# Nanobody design against a SUF system NifU family protein

The target was a NifU family Fe-S cluster assembly protein of the SUF system, or possibly one domain of it, from a Chloroflexota bacterium.

Target sequence: MSTLYTEIIQDAYKHPAHRGELPEHTHAFEDENPLCGDTLRIEVVVEDGAIADARFQGRGCAISQASAELMLDRMIGQSVDEVSVLNREVVLEELGIPSISPARLKCALLSIEVLKRAVIKDF

Starting nanobody (VHH): QVQLVESGGGLVQAGGSLRLSCAASESIRSFRLVGWFRQAPGPEREFVATIRGLYGSTYYRNSVKGRFTISRDNAKNTVYLQMNNMKPEDTAVYYCAALVIIDESLGIDEDYWGQGTQVTVSS

In silico complex, binder last:
Amino acid sequence: MSTLYTEIIQDAYKHPAHRGELPEHTHAFEDENPLCGDTLRIEVVVEDGAIADARFQGRGCAISQASAELMLDRMIGQSVDEVSVLNREVVLEELGIPSISPARLKCALLSIEVLKRAVIKDF
Amino acid sequence: QVQLVESGGGLVQAGGSLRLSCAASESIRSFRLVGWFRQAPGPEREFVATIRGLYGSTYYRNSVKGRFTISRDNAKNTVYLQMNNMKPEDTAVYYCAALVIIDESLGIDEDYWGQGTQVTVSS
């Protein structure tokens, strides 16, 4: 049993820096994980092909919310092109976990699924 | 068996700086993550900052972001915590800790902890 990644996940869940609204957003997307019922909305300001700022909102388990916090923290300041290379391995590395049940994996991956759609879906 | 040795703790006035070091007996890149945790007088140990072993991405507790910087020197197997603009509430025993994957297919991992180094911030 490891306490390290559970404490990181709990801190990101309880004290997120990137939770909230971004009224000036240029891009947004919202989706739901049908397996665990978690919802996630991501709002992004894209400037000159880079993510200038981002926020998330939603309800769900600590894993899905911590994943959103960690992935937004990683991606703010990066090119939107860097979003396209985000995958399962990156998400698991950021969360610090070696493996995860299939159901929990879907919760963890919701962050990058929504973020990828947000940065290319400007209606 | 991974061994972690902290150094660099001490007494500092508010607004001052300290740099903590964590020397590891094995390659930092082989750790899933390594980071700093602290225990103040009181009930809870809390997360401070982490750096991922392979990719080097960092994550910080929100209250230290902008003041603390975690870094690594892979050639020396050492992780650092640069603490600037320190406050009395940063007073704690600081622990270095590492997560090692023992068997990825079975999801088996193990935490290793240093002995801690005292940091005291006077007003």

The site was largely helical and included the target's N-terminal stretch around L4, I8 and D11, along with E69, L70, D73 and E94. Numbering ran sequentially along each chain, without an antibody scheme.

All structures and effects on binding were computed rather than measured. Each variant was made from the best design so far, called the template.

## 1. L33F+D111R

Binder L33 in CDR1 lay against target L4 and I8, while D111 in CDR3 hydrogen-bonded to target S2 and the backbone of T3 and L4. The complex bearing both replacements was predicted to be far looser than the template's. No reliable pose emerged. Arginine probably could not mimic aspartate in accepting hydrogen bonds at a helix start, though the larger F33 could also have interfered.

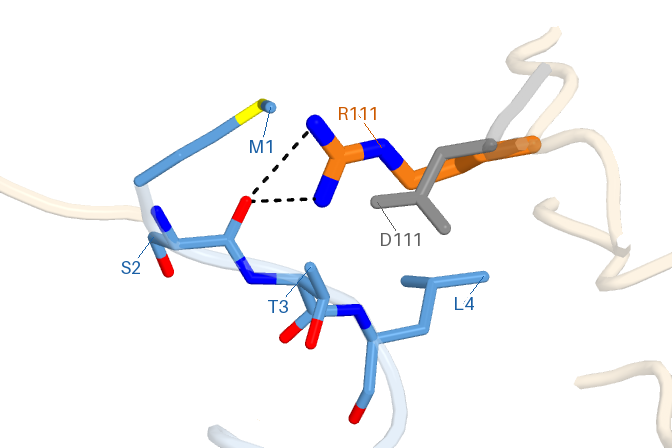
D111R near target S2, T3 and L4, with the old side chain gray, the new one orange and target residues blue. These views use one predicted model apiece and draw its polar contacts as dashes; some don't hold up in repeat predictions, and the text doesn't count them.

## 2. Y55H+A97L

Binder Y55 in CDR2 touched target E93, and A97 in CDR3 touched target L4. For predicted binding, the pair was harmful. The binder adopted a different pose, with L97 against target A103 and H55 lacking a steady partner. Leucine may have been too large for the space beside target L4.

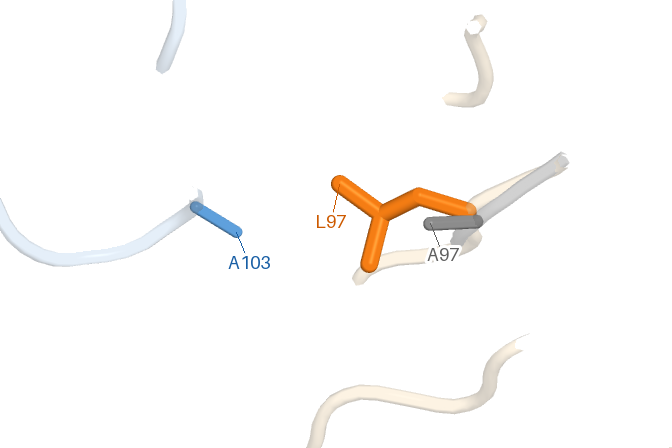
A97L near target A103, with the old binder overlaid on the new pose.

## 3. T50Y+I101Y

Binder T50 in CDR2 rested on target I8, and I101 in CDR3 on target P98. With two tyrosines, the binder's modeled hold loosened greatly. Its placement was uncertain, but either ring might have crowded a spot that suited a smaller side chain.

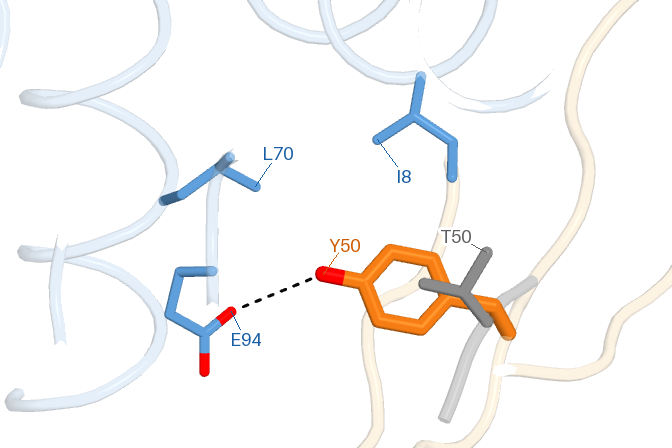
T50Y near target I8, L70 and E94.

## 4. Y55K+Y59Q

Binder Y55 touched target E93. Y59, also in CDR2, lay across target A12, E69, L70 and D73 and hydrogen-bonded to E69. When modeled, the replacements appeared to impair binding severely. New contacts could not be assigned, although losing the broad ring of Y59 was a plausible cause.

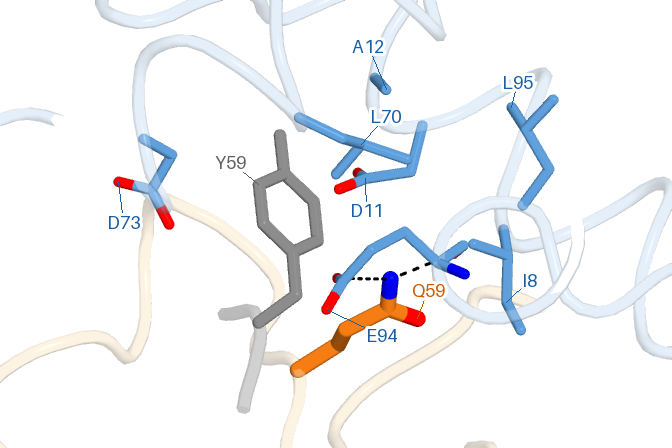
Y59Q near target I8, A12, L70 and D73.

## 5. Y59W+D109E

Binder Y59 bridged target A12 and the helix carrying E69, while D109 in CDR3 touched target P98. The variant complex was predicted to be looser than the template's. It had no dependable pose. Tryptophan kept an aromatic face but added bulk and lacked the hydroxyl, which may have mattered, as may the longer E109.

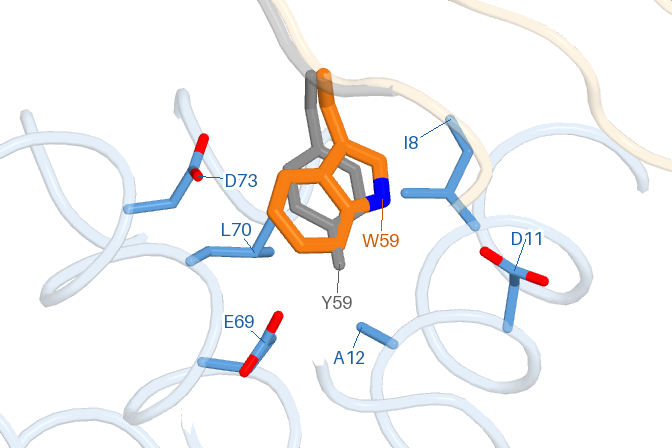
Y59W near target A12, E69, L70 and D73.

## 6. L33V+T58S

Binder L33 contacted target L4 and I8, whereas T58 in CDR2 only grazed target D73. For computed binding, these replacements were very harmful. The binder could not be placed reliably. The shorter, branched valine perhaps failed to reach the hydrophobic patch, but its effect was not separated from that of S58.

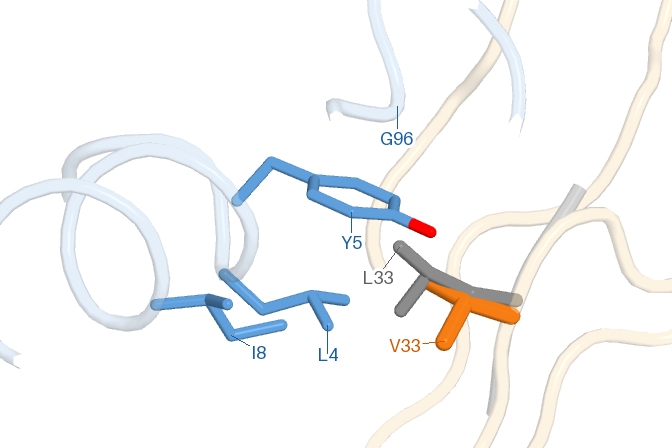
L33V near target L4, Y5 and I8.

## 7. R52H+D111F

Binder R52 in CDR2 formed a salt bridge with target E94 and hydrogen-bonded to the backbone of E93 and E94. Binder D111 held the target's N-terminus. With both replaced, the predicted grip weakened sharply. No clear pose remained, possibly because histidine lacked arginine's reach and steady charge, and phenylalanine could not keep aspartate's hydrogen bonds.

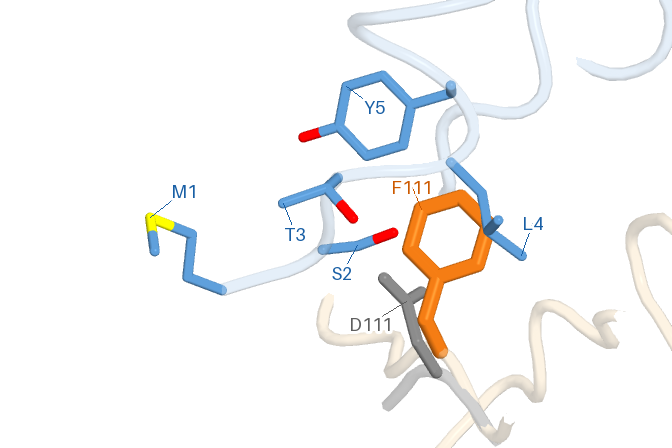
D111F near target S2, T3 and L4, with the variant overlaid on the template's pose.

## 8. R52H+A98I

Binder R52 engaged target E93 and E94, while A98 in CDR3 only brushed target L4. In the model, this pair appeared to impair binding greatly. The pose was again unresolved. A second loss with R52H, this time with D111 intact, suggested that the arginine mattered, although the bulky I98 could have contributed.

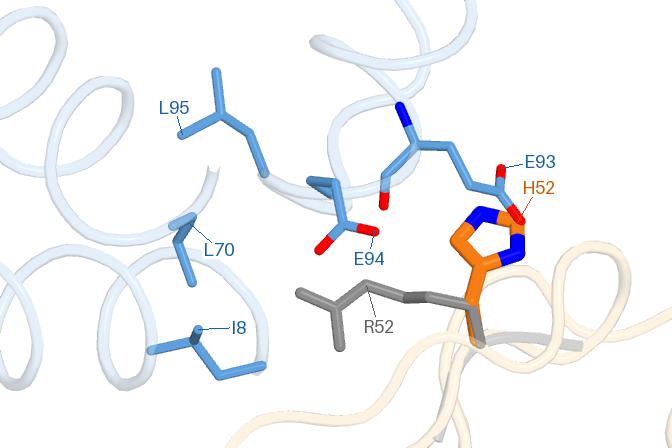
R52H near target L70, E93 and E94, with the variant overlaid on the template's pose.

## 9. Y55Q+G107D

Binder Y55 lay against target E93, and G107 in CDR3 made marginal contact with target P98 and S99. The resulting complex was predicted to be tighter, and this variant became the template.

D107 sat against target P98 and hydrogen-bonded to S99, while Q55 had no steady partner. Elsewhere, binder L99 reached target S2, and binder R32 lost its contacts with target E93 and G96, including the salt bridge to E93. The new CDR3 contacts may have helped, but neither replacement was tested alone.

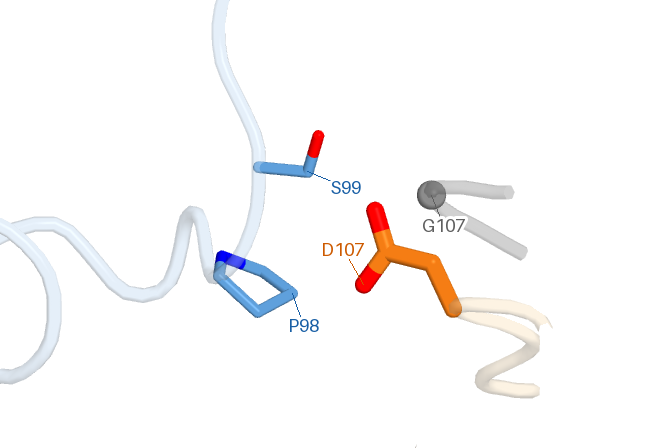
G107D near target P98 and S99.

## 10. D109S+D111L

Binder D109 now only skimmed target P98, while D111 hydrogen-bonded to target S2 and the T3 backbone and touched L4. For expected binding, the pair was very harmful. No trustworthy pose was found. Because D109 made so little contact, losing the polar group at 111 seemed the likelier cause.

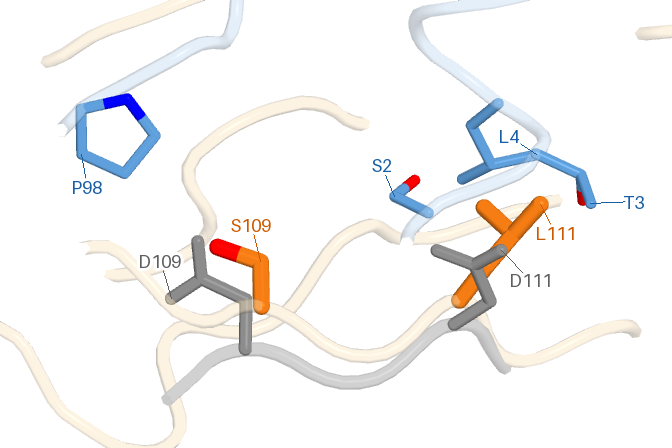
D109S+D111L near target S2, T3, L4 and P98, with the variant overlaid on the template's pose.

## 11. L33F+D111R

In this template, binder L33 touched target Y5 as well as L4 and I8, and D111 still engaged target S2, T3 and L4. With these replacements, the predicted hold loosened greatly. As in variant 1, the pose was uncertain, and crowding at 33 or lost hydrogen bonds at 111 could have been responsible.

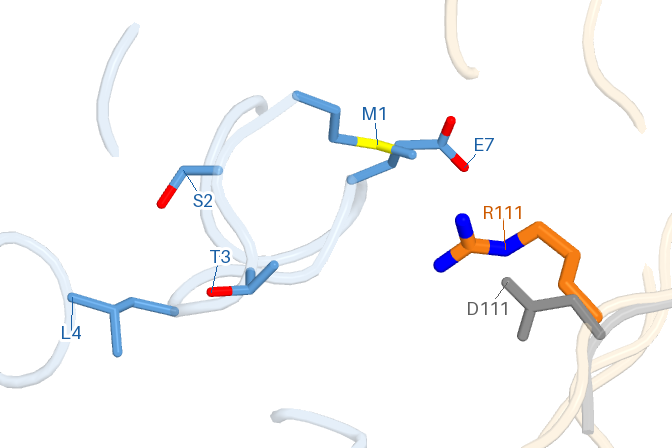
D111R near target S2, T3, L4 and E7.

## 12. R32L+Y59M

Binder R32 in CDR1 scarcely reached target P98, whereas Y59 still covered target A12, E69, L70 and D73. Once modeled, the pair appeared to impair binding severely. No contacts could be read with confidence. Flexible methionine may have been a poor substitute for tyrosine's flat ring and hydroxyl, though R32L also removed a charge.

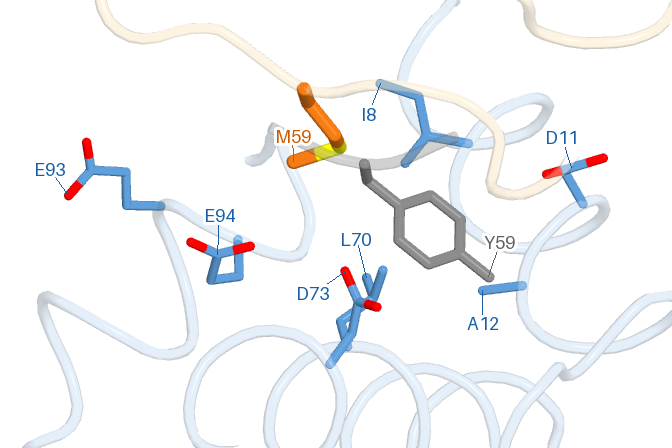
Y59M near target I8, A12, L70 and D73.

## 13. T58G+D107G

Binder T58 grazed target D73, and D107 touched target P98 and hydrogen-bonded to S99. The complex bearing both glycines was predicted to be tighter, and the variant became the template.

G58 still grazed target D73, and the restored G107 had no steady contact. Binder R52 gained a salt bridge with target D73 and contact with R74. Binder Y59 gained target I8 but lost A12 and its hydrogen bond to E69, and binder S57 lost its bond to target E94. Glycine at 58 may have let CDR2 settle differently, and the D107 contacts were apparently dispensable here.

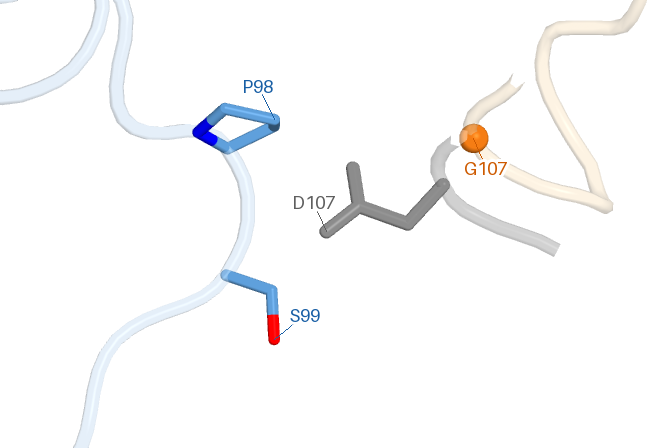
D107G near target P98 and S99.

## 14. G58N+E104D

Binder G58 lay at the edge of contact with target D73, and E104 in CDR3 had no steady target partner. For predicted binding, the pair was beneficial, and both replacements were carried forward.

N58 remained marginal and D104 unengaged, but binder Y59 regained its hydrogen bond to target E69. The replaced residues' own contacts did not explain the gain, which may have come through loop shape.

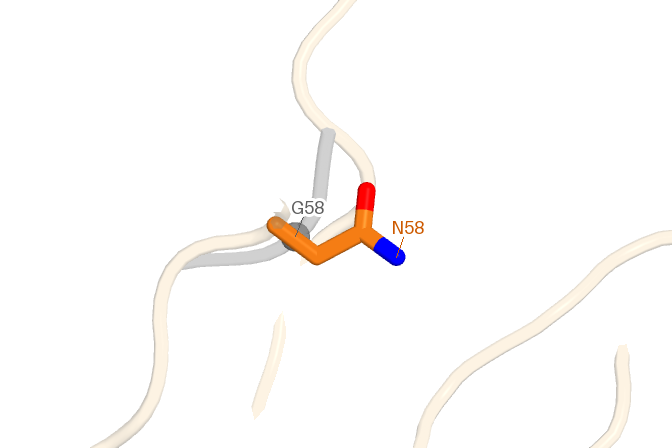
G58N, with no target residue close enough to be drawn.

## 15. R52D+Y59K

Binder R52 formed salt bridges with target D73 and E94, bonded to the L70 backbone and lay against the like-charged R74. Binder Y59 touched target I8, E69, L70 and D73. With both replaced, the modeled hold loosened greatly, and the template was kept.

D52 only brushed target Y5, while K59 touched target L70 and paired with E94. Binder L33 and T50 lost target I8, and binder R45 lost its salt bridge to target E7. New polar links from binder R32, E44 and Q55 to target Y5, K14 and R74, respectively, apparently did not compensate. Aspartate was probably ill suited to the acidic patch, and lysine may have covered the hydrophobic surface poorly.

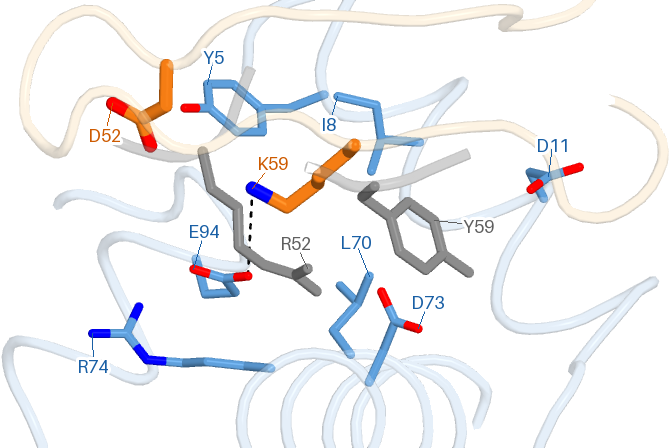
R52D+Y59K near target Y5, L70, D73 and E94.

## The best design and what the target favored

Variant 14 was the best design, with far better predicted binding than the start. Its net replacements were Y55Q+T58N+E104D, and in its confidently modeled interface binder Q55 hydrogen-bonded to target E82.

Final sequence: QVQLVESGGGLVQAGGSLRLSCAASESIRSFRLVGWFRQAPGPEREFVATIRGLQGSNYYRNSVKGRFTISRDNAKNTVYLQMNNMKPEDTAVYYCAALVIIDDSLGIDEDYWGQGTQVTVSS

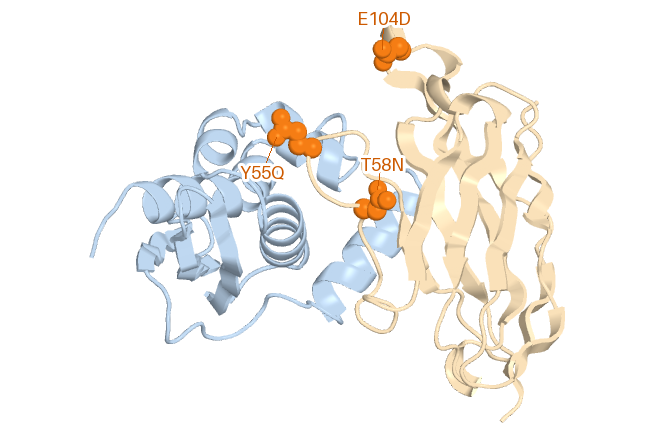
The final complex, with the target pale blue, the binder pale orange and side chains that differ from the start as orange spheres.

The predictions favored a close-fitting, mostly nonpolar cover for target L4, Y5 and I8, supplied by binder L33, F37, F47, T50, A97, L99 and W113. They also favored a short hydrogen-bond acceptor at binder 111 for target S2 and T3, a long cation at binder 52 between target D73 and E94, and tyrosine at binder 59 across target I8, E69 and L70. Binder framework residues R45, R61 and K65 added salt bridges to target E7, D11 and D73.

Every variant that altered binder 33, 52, 59 or 111, or enlarged 50 or 97, was predicted to bind worse, although replacements always came in pairs. The predictions therefore favored preserving that core, avoiding extra bulk beside target L4 and I8, and exploring glycine or modest polar side chains at peripheral loop positions.